# Substitutions in a minibinder against a Sutcliffiella CdiI immunity protein domain

The target was a CdiI immunity protein domain-containing protein from Sutcliffiella.

Target sequence: MVKYEKLINYISYFDNDLVECCSWTSTSKGQFAYPDYEEVFLNFIDECNSTDLIVHDYFEVLKEIDREDYEKKIAEADLHVLKAVLTHYIRAERFSEGSWDYAFKRGIFLKILYRLKELNA

Starting minibinder: MDKKLEKKVKIFLKGLKKSLNNPSEKRYRRMFKTFKKVADKLELELYKAEKAEEKDEKEIKELKEAIQLLEKAFRKYKKIMYKKLLEQE

Predicted starting complex, target first:
């Protein structure tokens, strides 16, 4: 049995250049844009939140790592660091709408899932 | 879970329903700010509970469930609110 199998199965979704995780909806006046995330992407977020991968002390784990280095750290992260990095990106939407779309476009979730697969093998 | 914090969660959830009855960008932004405040408070309490020398597993479970409920409720609200705001164009 493979731990995190449901999450790892999302690799094919993230590794598809034709997929967008959201569309940006503007009001008729065009002053505000809202990210309208796809259901498949939101199911991924829910799956993450239902696992032990979300760690509430992630700030402590990450405080000695420069924010610009988070992506670079994913490839060699142990599970402890990987959980913190994932939590950081999952929580980012609370601080800035569209942060998930930014992370999606940079392949951050894909990198995290590949590393999770390596560590779970 | 602290009774005061539990009340804040319930008030927020009722507020989501009321906000949908009078959809506007201003009301959406206000609900988003309130969501963030309540979520941050729940996360702080969960952090304290997980770091306590004598852990209260019931408290930890209740806080985790409240956070999940809050996130799912707000996400559902956003989907409905976006549709209502588009209908006003």
């Amino acid at each position: 049995m493979v731990k995190y199998e449901k999450l790892i199965n999302y690799i094919s979704y993230f590794d598809n250049d034709l997929v967008e995780c959201c569309s940006w909806t503007s009001t008729s006046k065009g002053q505000f844009a809202y990210p309208d995330y796809e259901e498949v992407f939101l199911n991924f977020i829910d799956e993450c939140n239902s696992t032990d991968l979300i760690v509430h002390d992630y700030f402590e784990v990450l405080k000695e790592i420069d924010r610009e280095d988070y992506e670079k750290k994913i490839a060699e992260a142990d599970l402890h660091v990987l959980k913190a990095v994932l939590t950081h990106y999952i929580r980012a939407e609370r601080f800035s709408e569209g942060s998930w779309d930014y992370a999606f476009k940079r392949g951050i979730f894909l990198k995290i899932l590949y590393r999770l697969k390596e560590l779970n093998a | 879970m602290d009774k005061k914090l539990e009340k804040k969660v319930k008030i927020f959830l009722k507020g989501l329903k009321k906000s949908l009855n009078n959809p506007s960008e201003k009301r959406y932004r206000r609900m988003f700010k309130t969501f963030k405040k309540v979520a941050d408070k729940l996360e702080l309490e969960l952090y304290k509970a997980e770091k306590a020398e004598e852990k209260d597993e019931k408290e930890i479970k209740e806080l985790k469930e409240a956070i999940q409920l809050l996130e799912k409720a707000f996400r559902k609200y956003k989907k409905i609110m976006y549709k209502k705001l588009l209908e006003q164009e």

All structures and binding outcomes were computed predictions, not measurements.

## Trial 1: E71D

E71D had the advantage over the starting design in predicted binding. The shorter aspartate in binder helix 3 kept the salt bridge to target R94. Elsewhere, binder F35 gained packing against R94, and binder Y47 against target E60. Shortening the acid may have let the surfaces settle closer. E71D entered the baseline, the best design so far.

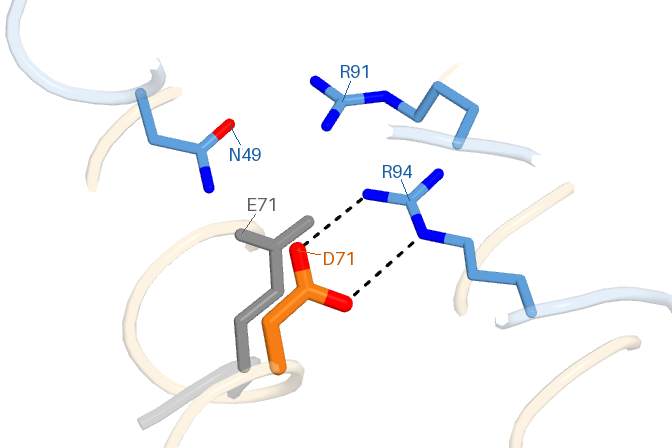
E71D near target N49, R91 and R94, with the old side chain in gray, the new one in orange and target residues in blue. Only one of the repeated predictions is pictured each time, with dashes for its possible hydrogen bonds; the text goes by what most predictions agree on, which may be fewer bonds.

## Trial 2: E25F+E89L

Grafting E25F+E89L onto the baseline greatly loosened its predicted grip. Binder E25, in helix 2, had hydrogen-bonded to target T27, and the terminal E89 to the backbone of target S28. Neither hydrophobic replacement could form such side-chain bonds, a plausible cause, although the variant could not be placed reliably on the target. Both were dropped.

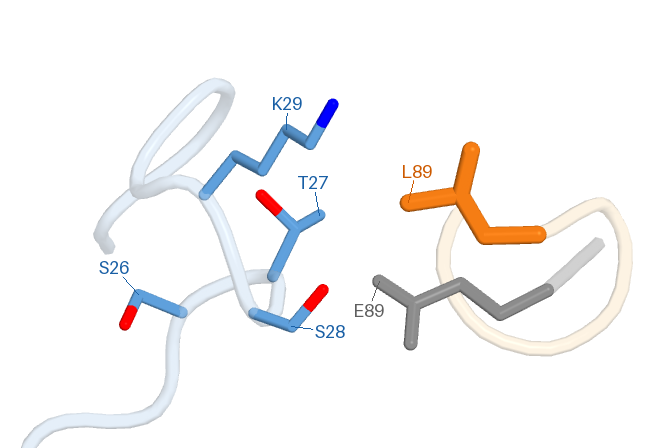
E89L near target S26, T27, S28 and K29.

## Trial 3: R75A+L86A

R75A+L86A in binder helix 3 strongly disfavored predicted binding. R75 had formed a salt bridge with target D46 and lain against target L42, while L86 had touched target T25. Alanine offers neither the charge nor the reach, but without a dependable bound model the loss could not be apportioned. The baseline stood.

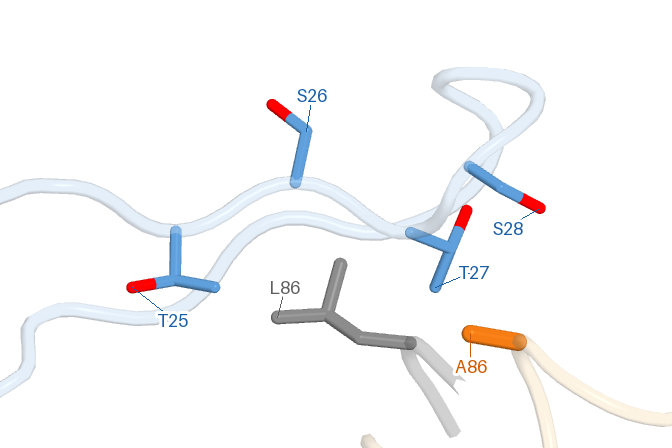
L86A near target T25, S26, T27 and S28.

## Trial 4: L86F+E89L

The modeled complex suggested that L86F+E89L greatly loosened binding relative to the baseline, with no clear binding arrangement. Phenylalanine may have been too bulky beside target T25, and leucine could not reproduce binder E89's hydrogen bond to target S28. E89L was shared with trial 2, making it a suspect, though it was never tested alone. Neither was kept.

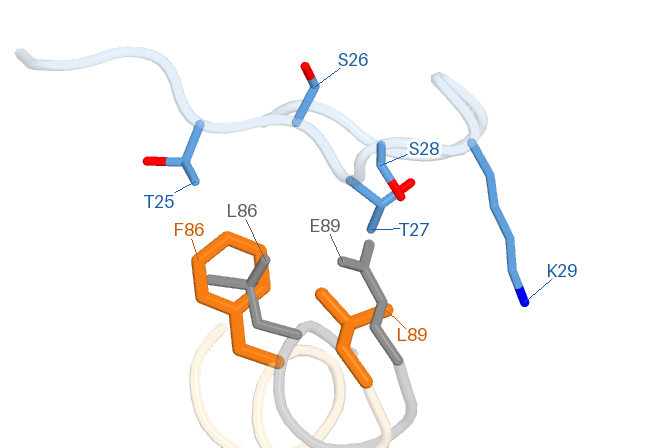
L86F+E89L near target T25, S26, T27, S28 and K29.

## Trial 5: A39L

Between A39L and the baseline, the predicted advantage went to the baseline by a wide margin. Binder A39, in helix 2, had sat against target R94. The variant's placement was uncertain, but leucine probably crowded an arginine that also paired with binder E43 and D71. Alanine was retained.

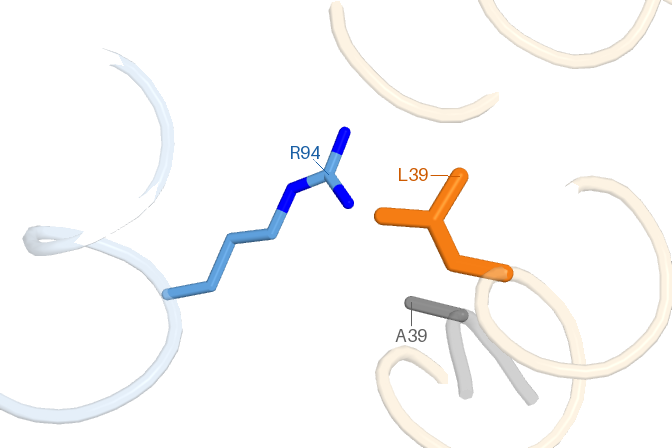
A39L beside target R94.

## Trial 6: F32Y+Y47F

Adding F32Y+Y47F to binder helix 2 loosened the predicted grip. Y32 stayed against target E97 and gained a hydrogen bond to the backbone of target E93. F47, lacking the hydroxyl, lost the hydrogen bond to target E60 and the packing with target F59 and E60, keeping only D57. Those losses may have outweighed the new bond, but the effects were not separated. The pair was discarded.

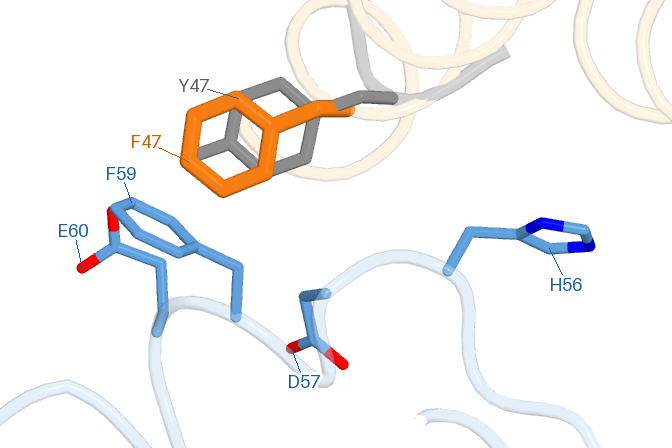
Y47F near target H56, D57, F59 and E60.

## Trial 7: Q68N+Y82F

Q68N+Y82F in binder helix 3 favored predicted binding. N68 lost the glutamine's hydrogen bond to the backbone of target N49. F82 gave up a hydrogen bond to target E97 but lay against target F32 as well as Y34, while binder K78 replaced L85 as a contact of Y34. Better aromatic packing could explain the gain, although neither substitution was isolated. Both joined the baseline.

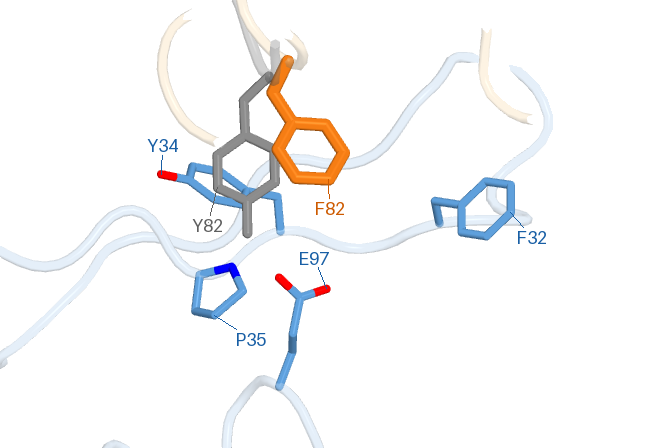
Y82F near target F32, Y34, P35 and E97.

## Trial 8: E25R

In the model, E25R bound far more loosely than the baseline. The arginine still touched target F32 but lost the hydrogen bond to target T27. Farther away, binder Y47 lost contact with target F59, and binder K51 with target D57. Together with trial 2, this suggested that a hydrogen-bond acceptor suited this position beside the target loop. E25 was retained.

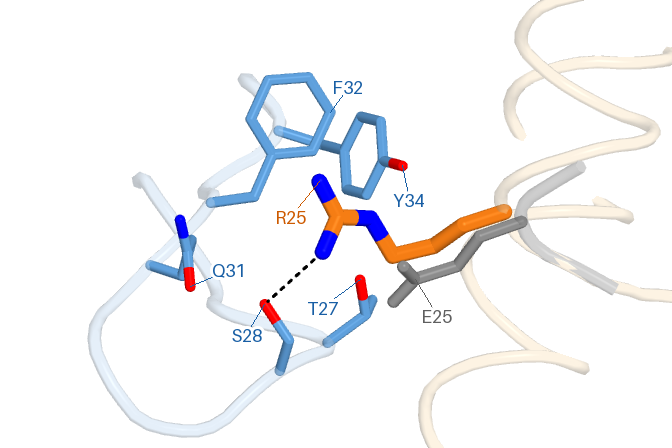
E25R near target T27, S28, Q31, F32 and Y34.

## Trial 9: L46V+K64I

L46V+K64I held a large predicted advantage over the baseline. V46 in binder helix 2 preserved contact with target H56, and I64 in helix 3 packed against the same ring, which the lysine had only grazed. The branched hydrophobic side chains may have enclosed the histidine more snugly, outweighing lost packing of binder K51 with target D57 and binder K78 with target Y34. Both were carried forward, with their individual contributions unresolved.

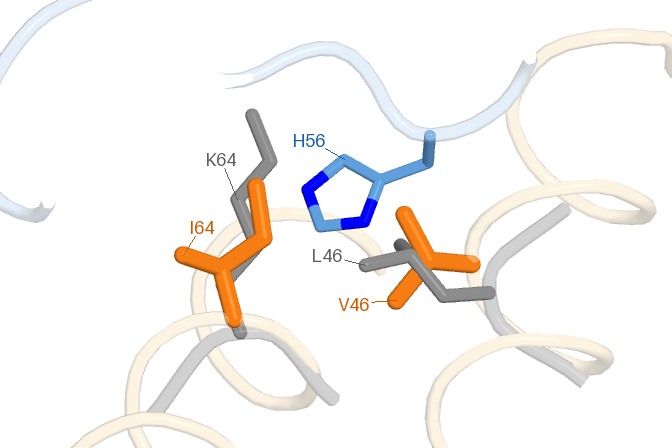
L46V+K64I around target H56.

## Trial 10: K36L+K78S

Grafting K36L+K78S onto the baseline left its predicted grip essentially unchanged. Binder L36 touched target R94 and F95 as the lysine had, suggesting that this contact needed no charge. Binder S78 exchanged a salt bridge to target E97 for contact with target Y34. Other changes may have canceled out: binder K72 gained a salt bridge to target D46, while binder F32 lost its packing. Neither substitution was adopted.

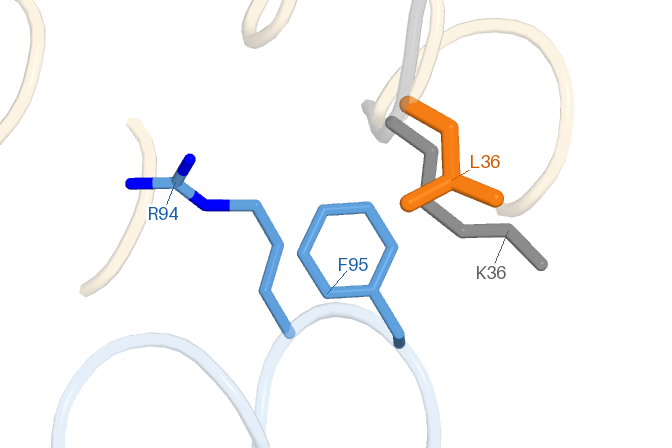
K36L near target R94 and F95.

## Trial 11: E43D+Y47V

E43D+Y47V in binder helix 2 disfavored predicted binding. D43 kept the salt bridges to target R91 and R94 but lost the hydrogen bond to target H56 and the packing against R94, presumably through shorter reach. V47 touched target H56 and D57 but no longer F59 or E60, and binder K51 lost its salt bridge to E60. The baseline was kept.

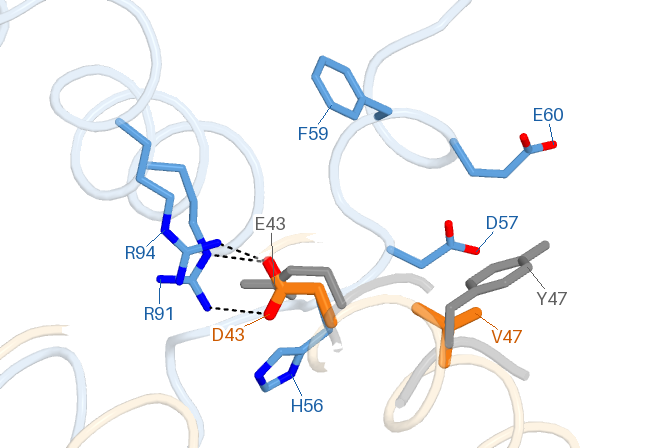
E43D+Y47V near target H56, D57, F59, E60, R91 and R94.

## Trial 12: R75G

The modeled complex indicated that R75G loosened binding. Binder R75 had paired with target D46 and rested against target L42 and W100, whereas glycine made no stable contact and may also have destabilized helix 3. New contacts elsewhere evidently did not compensate. As in trial 3, removing this long, charged side chain appeared costly, and R75 was retained.

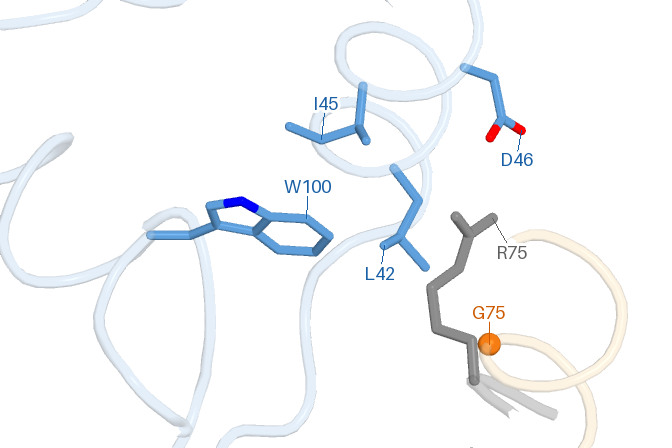
R75G near target L42, I45, D46 and W100.

## Trial 13: F32N+K51R

F32N+K51R tied with the baseline in predicted binding. Binder N32 lost the ring's contacts with target R94 and E97. Binder R51, with its broader charged group, formed salt bridges to target D57 and E60, where lysine had reached only E60. The changes may have offset each other, or both mattered little. Neither was kept.

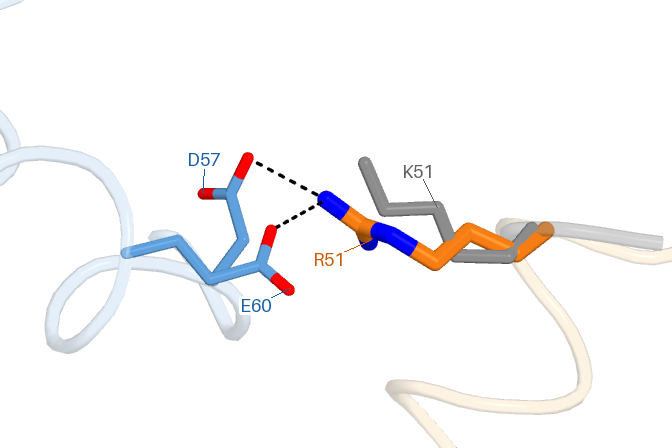
K51R near target D57 and E60.

## Trial 14: K36Y+Y47V

Introducing K36Y+Y47V left the predicted grip about the same. Binder Y36 touched target F95 but no longer R94, and binder V47 again lost target F59 and E60 while gaining H56. The tie pointed to E43D as the likelier liability in trial 11, unless Y36 compensated for V47 here. The baseline stood.

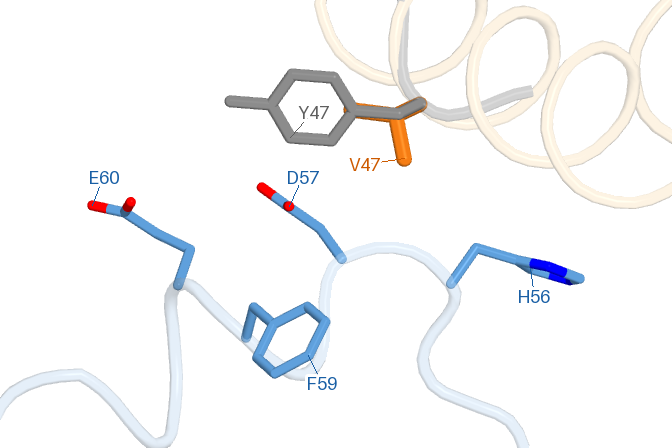
Y47V near target H56, D57, F59 and E60.

## Trial 15: F32I+F35Y

F32I+F35Y in binder helix 2 had a roughly neutral influence on predicted binding. I32 made no lasting target contact, while Y35 stayed against target R94 and added a hydrogen bond to it. As in trial 13, the ring at binder position 32 appeared dispensable, at least alongside a new polar contact. The pair was not adopted.

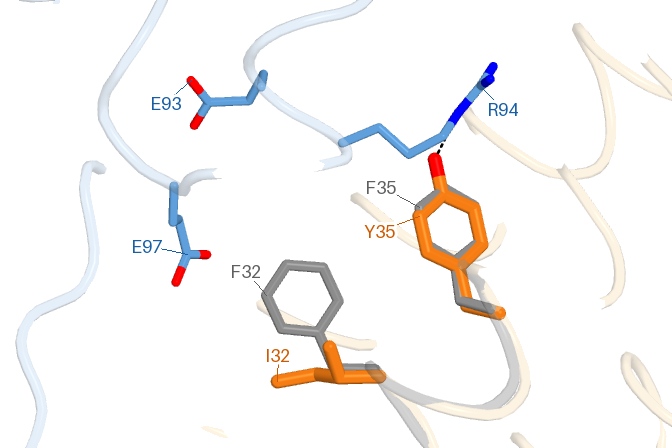
F32I+F35Y near target E93, R94 and E97.

## Trial 16: F35Y+F82I

The model suggested that F35Y+F82I did not appreciably change binding. Binder Y35 rested against target R94, this time without the hydrogen bond. Binder I82 kept target T25 and Y34 but lost S26 and F32, while binder E25 and Y28 gained contact with Y34. An aliphatic side chain thus seemed tolerable at position 82. The baseline was unchanged.

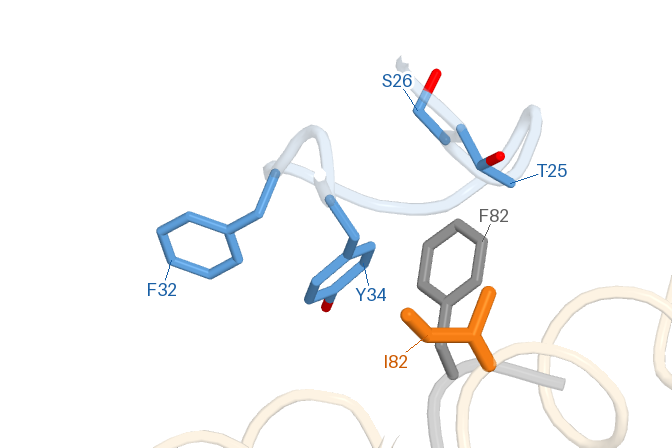
F82I near target T25, S26, F32 and Y34.

## Final design

The best design came from trial 9 and carried L46V+K64I+Q68N+E71D+Y82F. Its interface was modeled with confidence, and its predicted binding was far better than that of the starting design.

Final sequence: MDKKLEKKVKIFLKGLKKSLNNPSEKRYRRMFKTFKKVADKLELEVYKAEKAEEKDEKEIKELIEAINLLDKAFRKYKKIMFKKLLEQE

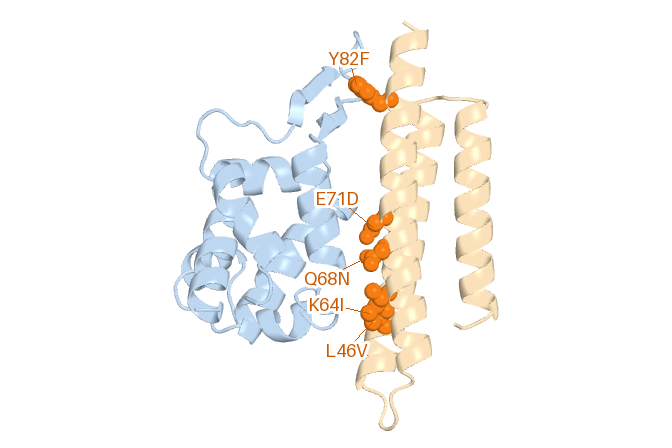
The final complex, with the target in pale blue, the binder in pale orange and side chains that differ from the start as orange spheres.

## What the predictions favored

Around target R91 and R94, the predictions favored acidic binder residues and little bulk between them: aspartate at 71, alanine at 39 and probably the longer glutamate at 43, which also reached target H56. The largest gain came with valine at 46 and isoleucine at 64 together, both against H56.

Elsewhere, they favored binder R75 against target D46, L42 and W100, and a hydrophobic residue at 82 against target Y34. Binder E25 and, less certainly, E89 suited the target loop spanning T27 to F32. Binder Y47 bridged target D57, F59 and E60, although its necessity was not established. Binder positions 32, 35, 36, 51 and 78 tolerated change in some paired substitutions.

The clearest changes to avoid were leucine at 39, arginine at 25 and loss of the arginine at 75. Replacing L86 or E89 also accompanied large predicted losses, though only in combination with another substitution.